Refining a minibinder against a type III secretion co-chaperone

The target, an EscE/YscE/SsaE family type III secretion needle protein co-chaperone from Spartinivicinus, or possibly one domain of it, has this sequence: MQTELLLTDLEVQLTGPHGEDLAHQLLAKLGEEQQQVKAKIAMGLDPQAFHYQQHYLEALQAAEKVIAKVRNASQPDLNEVINGF

The starting binder is a 92-residue miniprotein with three helices: DKKKKAQIAKAIESAVKVLLQFFLDFLNGNFDGGLDKKENKEYKEFLKAIEKVLKQAEKKAKKAKSKAALDLIKELLEAVKKFKKFLKSKDD

The predicted pose of the binder on its target:
Amino acid sequence: MQTELLLTDLEVQLTGPHGEDLAHQLLAKLGEEQQQVKAKIAMGLDPQAFHYQQHYLEALQAAEKVIAKVRNASQPDLNEVINGF
Amino acid sequence: DKKKKAQIAKAIESAVKVLLQFFLDFLNGNFDGGLDKKENKEYKEFLKAIEKVLKQAEKKAKKAKSKAALDLIKELLEAVKKFKKFLKSKDD
């Protein structure tokens, strides 16, 4: 009962109207920022500016992977994660 | 047993919610003028707190030998590490 309620709350947050809206909003912002960063890198940067933009791009890409993983984990895989503790 | 598993699951869910909100707040921030040193420090401390929670969950997932839990936690930790590296690069 308690485990099922916790999983339901997570599923509502991640796969329901709020979770899907949040994921879509984050993915859109991440896409815009990634495009701008890639354009700056393609135009050429001094070493310090390139270092900054490269780390920023890697962070944005990691956030995108997290969002994708979390959306999938709201499925049976998330239940396995929670129950597997 | 069940109470411990529910607490771990709640902690993971809370860390995920907080990290997703952090991504949204961070992306909505003004980065053209850069983060000042106070803001940078606050984000670093916030990420350290999330990392601590995730590392505790990782230890418990290893004891439970849960491959799926470890895969999720490792992905979350990788994102935290990338953001920490980015915030550190602004100090340079």

The site is mostly helical. Binder helices 1 and 3 cover a nonpolar strip that includes target L22, L26, L30, A59, A62, A63, V66 and V70. Target K29, E33, E58, K65 and K69 supply charge around it, and target Y52, H55 and Y56 meet the end of helix 3. All structures and outcomes here come from prediction, and none has been measured. Each trial makes changes to the running best, which at first is the starting binder.

Trial 1 is E13V+A69L+K85P. Binder E13 rests on target L10 and hydrogen-bonds to its backbone, A69 grazes target V81, and K85 lies against target H55. The calculation strongly disfavors the variant and cannot place it reliably. Proline lacks the amide hydrogen that a helix uses, so disruption of helix 3 is a plausible cause, though the other changes may contribute.

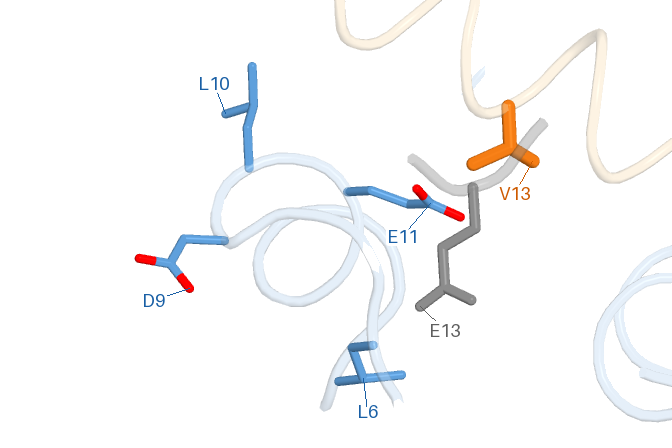
E13V beside target L6, D9, L10 and E11, with the old side chain gray, the new one orange and target residues blue. Each close-up shows one of several predicted models, with close polar atoms joined by dashes; the text counts only contacts that most of the models share.

Trial 2, K85H+D92T, replaces the lysine on target H55 and the terminal aspartate, whose backbone hydrogen-bonds to target Q48. By the model, binding is about as likely as before, so the starting binder stays. Both new residues only brush those partners. In the shifted pose, binder K17 forms a salt bridge with target E11 and binder L20 meets target L10, perhaps compensating.

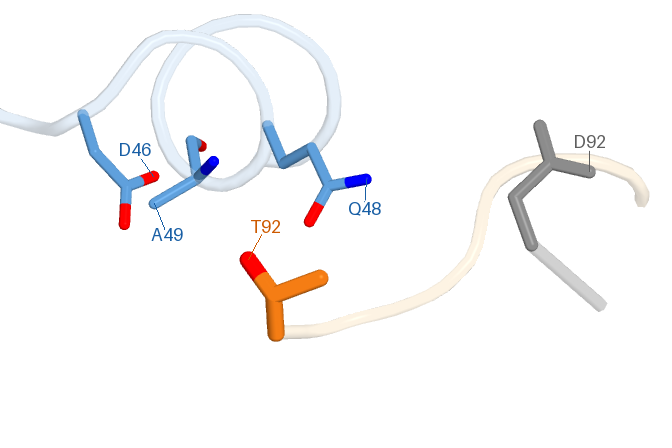
D92T near target D46, Q48 and A49, with the old binder superimposed on the new pose.

In trial 3, A64M+F83M, binder A64 starts at the fringe of target F85, while F83 covers target A59 and A63. The pair is disfavored by the calculation, and no dependable complex emerges. Alanines leave a shallow surface on a helix, which a broad ring may fill better than flexible methionine does, but the two changes are not separated.

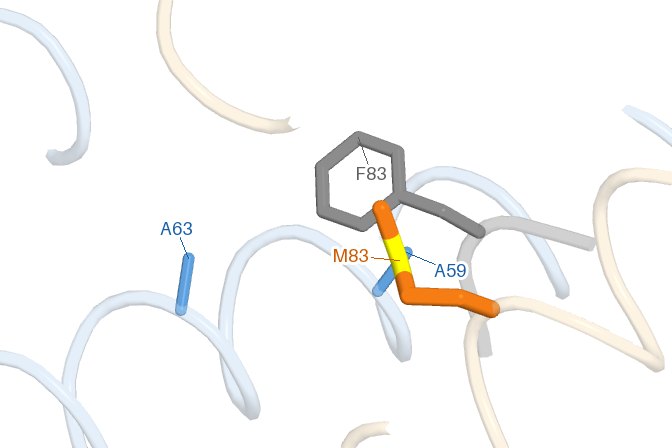
F83M with target A59 and A63.

Trial 4 makes K17E+L20N. Binder K17 leans on target Q13, and L20 lies loosely among target L14, L22, L26 and I67. The calculation shows no real preference, and neither change is kept. The pose moves, with N20 against target L22 and L26 and E17 skimming target Q13 and L14. The leucine may have contributed too little for a polar replacement to cost much.

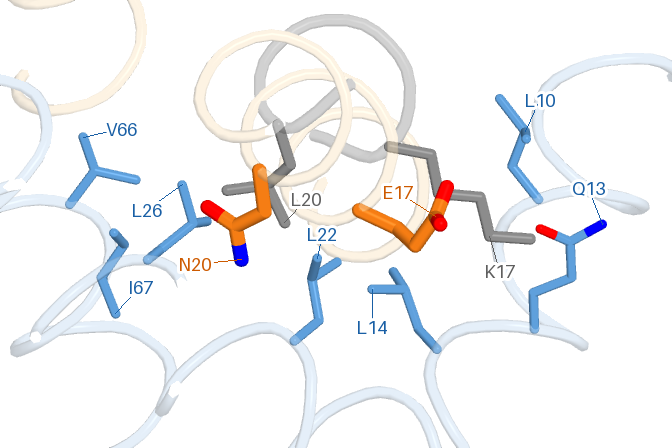
K17E+L20N among target L10, Q13, L14, L22, L26 and I67.

Trial 5 combines K10Q+I12E+F23Y+E75D. Binder K10 touches target L6, I12 has no regular partner, F23 sits on target A63 and V66, and E75 spans target K65, V66 and K69. By the model, this variant is less likely to bind, and its position is uncertain. Tyrosine may push a hydroxyl into a nonpolar patch, aspartate may fall short of the lysines, or glutamate may unsettle the binder's fold.

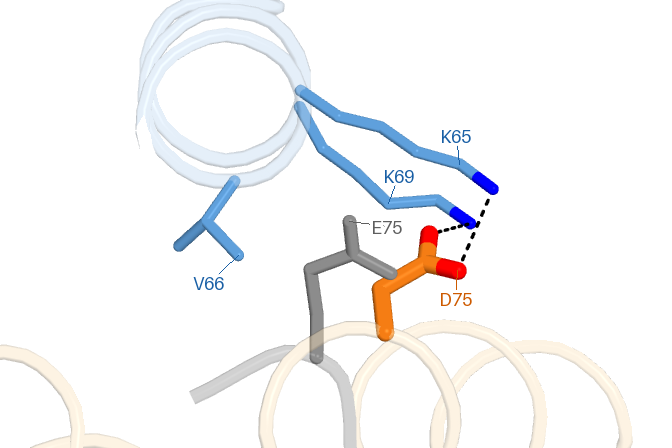
E75D with target K65, V66 and K69.

Trial 6 is E13R+D32V. Binder E13 contacts target L10 and its backbone, whereas loop residue D32 has no lasting contact. The calculation favors the pair, which becomes the running best. The binder shifts, and R13 lies against target I82 and hydrogen-bonds to its backbone. V32 edges toward target E33, K40, Y52, Q53 and Y56, while binder K17 and L20 gain target L7 and L10, respectively. Arginine's reach may help, as may removing a negative charge near target E33.

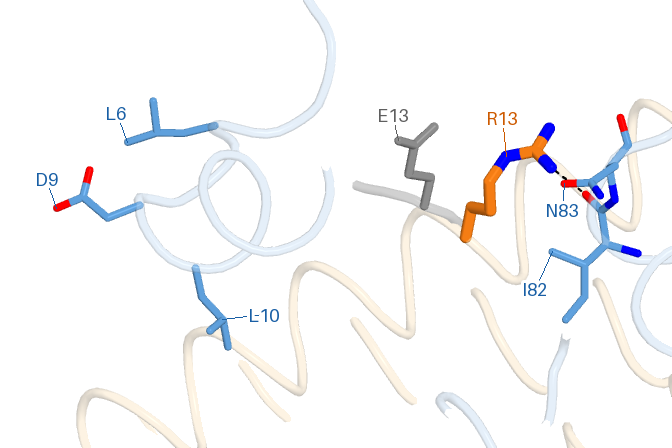
E13R with target L6, D9, L10, I82 and N83.

Trial 7 introduces L20Y+N30S. Binder L20 now touches target L10 and L14, and N30 has no consistent partner. The model finds this variant more likely to bind, and both changes carry forward. The pose adjusts again, letting Y20 reach target L22, L26, I67 and V70, while binder K17 loosens from target L7. Since S30 makes no steady contact here, the likelier explanation is the large ring bridging two target helices.

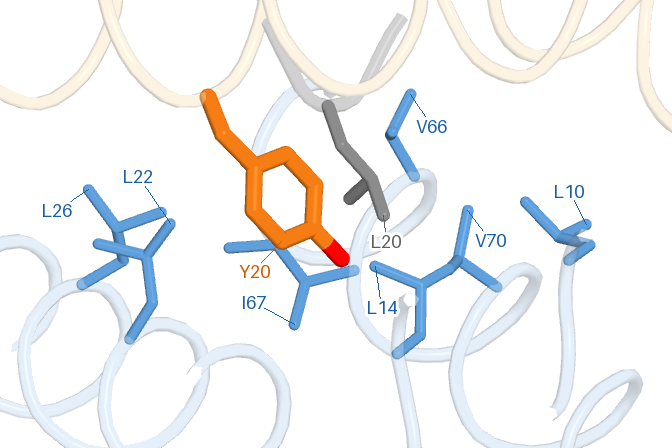
L20Y among target L10, L14, L22, L26, I67 and V70.

Trial 8, F31Y+F86P, alters two binder rings. F31 rests on target Y56, and F86 nestles among target Y52, H55 and Y56. The result is heavily disfavored by the calculation, with no trustworthy pose. Proline both removes a ring from this aromatic cluster and tends to break helices, making it a stronger suspect than the added hydroxyl at position 31.

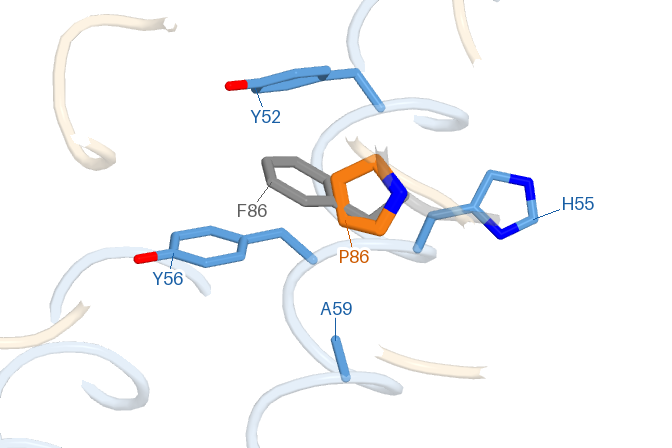
F86P near target Y52, H55, Y56 and A59, with the variant superimposed on the earlier pose.

Trial 9 makes D36S+L76M+L87F. Of these binder residues, only L76 regularly touches the target, at V66. The set is favored by the calculation and joins the running best. M76 stays on target V66, and S36 and F87 remain off the interface. Binder L19 gains target V66 and the backbone of binder F31 hydrogen-bonds to target Y56, although some contacts go, including the bond from binder N28 to target K29. Subtle repacking of the binder may be responsible, but the contacts single out no one change.

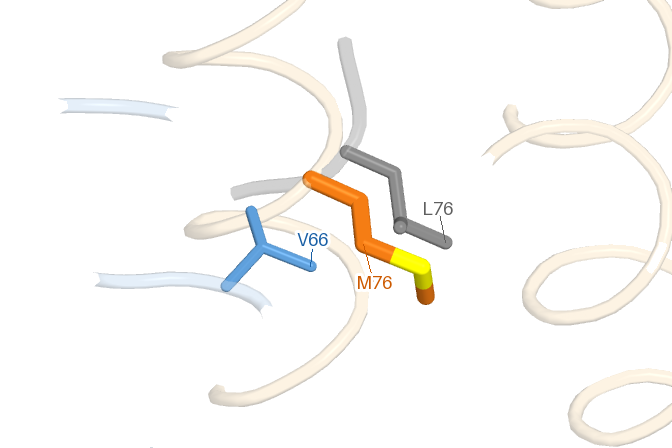
L76M beside target V66.

Trial 10 is Y20M+Q21T+D71Y. Binder Y20 bridges target L22, L26, I67 and V70, while Q21 and D71 graze target T3 and K69, respectively. The calculation is indifferent, and the running best stands. M20 keeps target I67 and V70 but trades the other partners for target L10 and L14. T21 settles on target L7 and L10, and Y71 on target K69. A long nonpolar chain may thus substitute for the ring, at least with these added contacts.

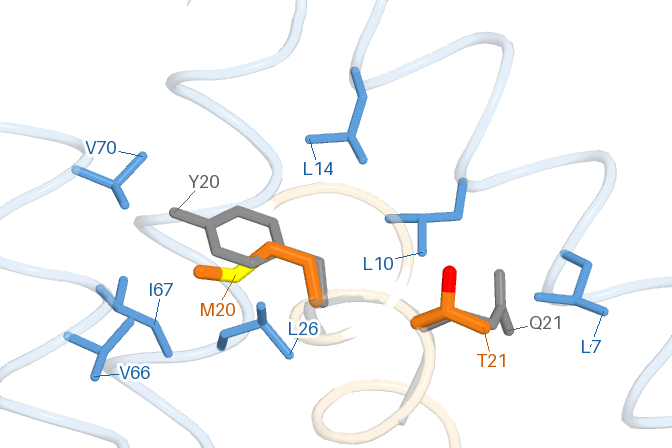
Y20M+Q21T near target L7, L10, L14, I67 and V70, with the old binder superimposed on the new pose.

Trial 11 tests F23H+F46L. Binder F23 is now surrounded by target L26, A63, V66 and I67, and F46 in helix 2 makes no stable target contact. By the model, binding becomes far less likely, and no clear arrangement is found. Histidine probably brings polar nitrogens into a patch with no side chains to bond to them. Shrinking F46 could also weaken the binder's own packing.

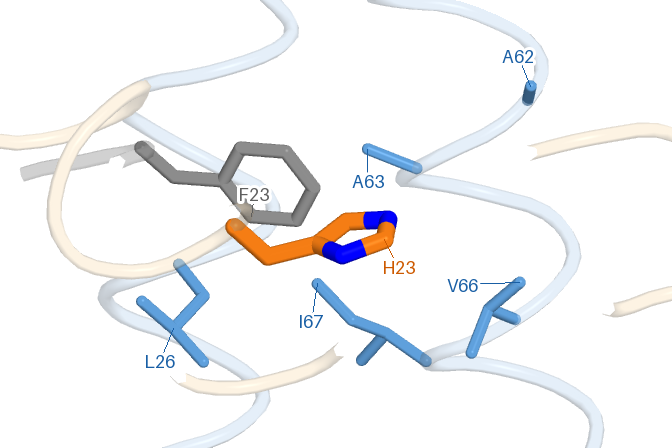
F23H among target L26, A62, A63, V66 and I67.

Trial 12, R13F+Y20L, replaces the arginine, which at this stage forms a salt bridge with target D9, and the tyrosine on target L22, L26, I67 and V70. The calculation disfavors it. In a shifted pose, F13 meets target L10 and Q13, while L20 retains only target L22 and L26. The backbone of binder F31 also loses its bonds to target Y52 and Y56. Both the missing charge pair and leucine's shorter reach could matter.

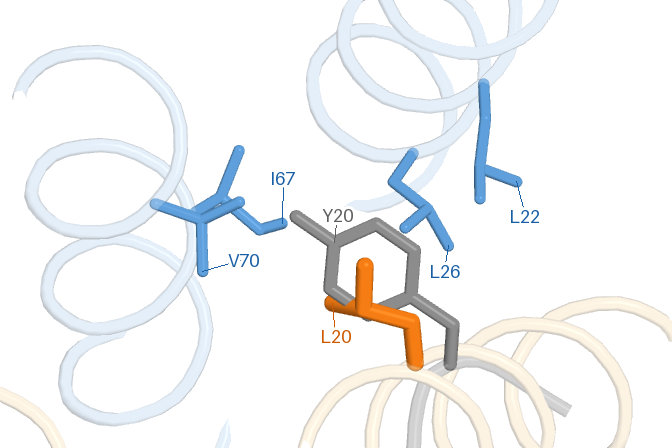
Y20L with target L22, L26, I67 and V70.

Trial 13 combines Y20L+Q21E+F26L+S89A. Binder Y20 begins on the same nonpolar patch, Q21 just beside target T3, F26 on target Y56 and S89 on target H55. This variant is less likely to bind, by the model. Binder L26 and A89 keep their partners and E21 skims target L7 and L10, but L20 holds only target L14. The salt bridge from binder K82 to target E58 disappears. Leucine again misses target I67 and V70, suggesting that reach matters at position 20.

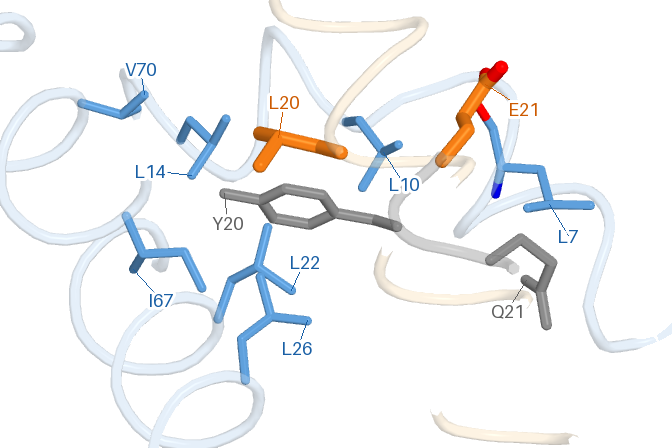
Y20L+Q21E among target L7, L10, L14, L22, L26, I67 and V70.

In trial 14, L27Y+F86M, binder L27 starts against target K29 and L30, and F86 against target Y52, H55 and Y56. The calculation sharply disfavors the pair and leaves the complex unresolved. Methionine suits a helix, so losing the ring at position 86 may be costly even without proline. Alternatively, tyrosine may be too bulky at position 27.

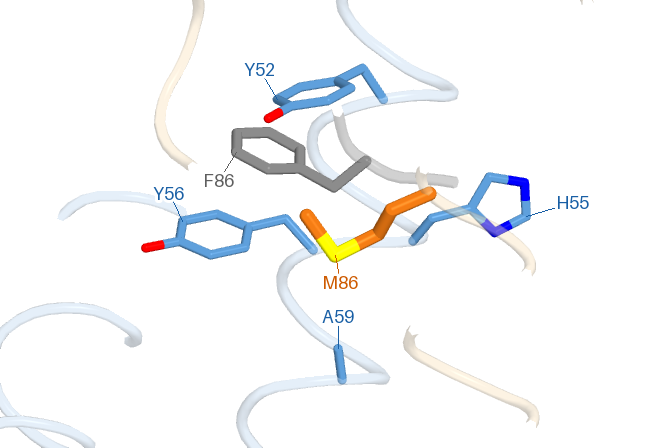
F86M with target Y52, H55, Y56 and A59.

Trial 15 makes S14L+A68Y, at binder positions with no persistent target contact. The modelled likelihood of binding is essentially unchanged, and the pair is set aside. Binder L14 still has no partner, and Y68 only brushes target D77. Extra bulk apparently adds little where it finds so little surface to cover.

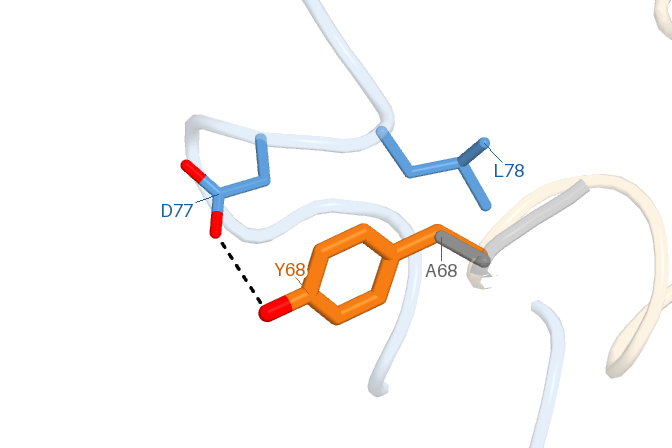
A68Y near target D77 and L78, with the old binder superimposed on the new pose.

Trial 16 is K17L+F23A+D25S+L35F. Binder F23 covers target L26, A63, V66 and I67, K17 and L35 lightly touch target L7 and Y52, respectively, and D25 has no regular partner. The model makes this variant less likely to bind. A23 keeps only target A63 and V66, and the other new residues make glancing contact at most. As the pose shifts, binder Y20 loses target L22. An underfilled patch at position 23 is a reasonable, though unproven, explanation.

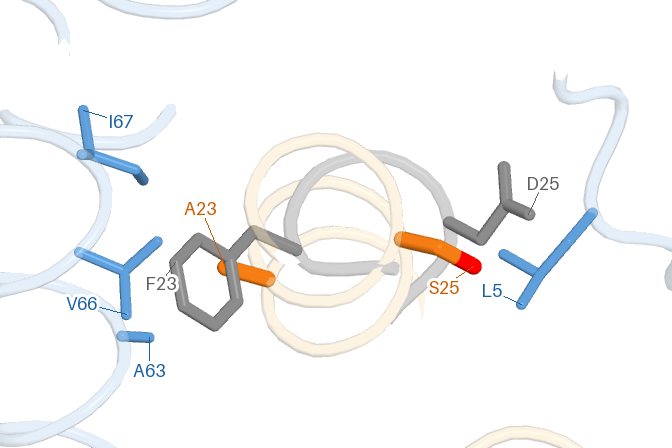
F23A+D25S near target L5, A63, V66 and I67, with the old binder superimposed on the new pose.

Trial 17 tests F83Q+K85E. Binder F83 lies over target A59 and A63, while K85 now only grazes target H55. The variant is strongly disfavored by the calculation and has no reliable placement. Glutamine is probably a poor cover for the alanines' methyl groups. Together with trial 3, this points to a need for the ring, although neither trial changes it alone.

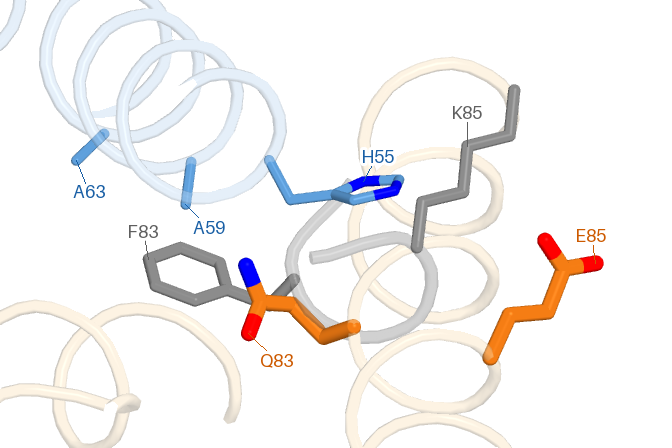
F83Q+K85E with target H55, A59 and A63.

Trial 18 combines V18E+F31Y+S89V+K90A. Binder F31 rests on target Y56, and its backbone hydrogen-bonds to target E33, Y52 and Y56. Binder S89 touches target H55, while V18 and K90 lack steady partners. The calculation favors the set, and it is kept. V89 now contacts target H51, Y52 and H55, A90 meets target Y52, and E18 stays off the interface. Y31 preserves the old contacts, which supports blaming proline in trial 8. Better nonpolar cover of the target's rings by positions 89 and 90 is the likeliest source of the gain.

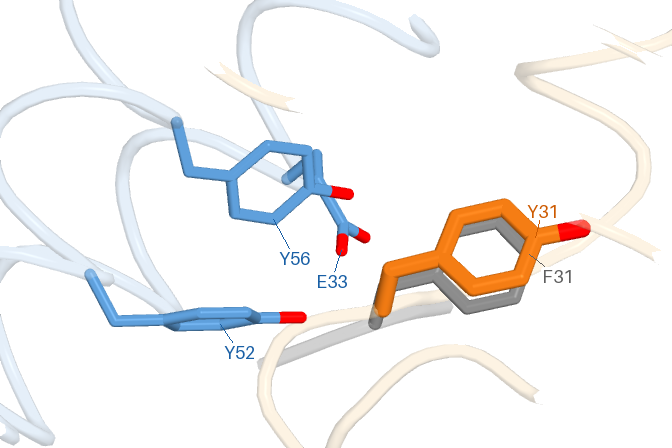
F31Y with target E33, Y52 and Y56.

The best design overall comes from trial 18 and carries E13R+V18E+L20Y+N30S+F31Y+D32V+D36S+L76M+L87F+S89V+K90A. By the model, it is far more likely to bind than the starting binder. Its sequence is: DKKKKAQIAKAIRSAVKELYQFFLDFLNGSYVGGLSKKENKEYKEFLKAIEKVLKQAEKKAKKAKSKAALDLIKEMLEAVKKFKKFFKVADD

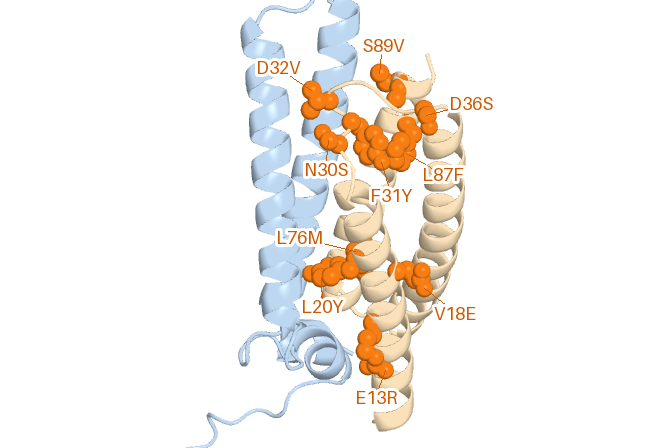
The final complex, with the target pale blue, the binder pale orange and side chains that differ from the start as orange spheres.

Against this target, the predictions favor large nonpolar side chains along the central strip. Binder position 20 should reach target I67 and V70, as tyrosine and methionine do. Phenylalanine suits position 23, against target L26, A63, V66 and I67, as well as position 83, over target A59 and A63, and position 86, among target Y52, H55 and Y56. Aliphatic residues at binder positions 16, 19, 24, 27 and 76 fill out this surface, and small nonpolar ones at 89 and 90 extend it.

Around the edges, the favored design pairs binder K82 with target E58 and hydrogen-bonds its loop at positions 30 to 32 to target E33, Y52, Q53 and Y56, mostly through backbone. It also keeps arginine at position 13, whose partner varies between models. Because the changes came in groups, each preference is an inference. Within that limit, the predictions argue against proline in helix 3, against smaller or more polar replacements for binder F23, F83 and F86, and against returning position 20 to leucine.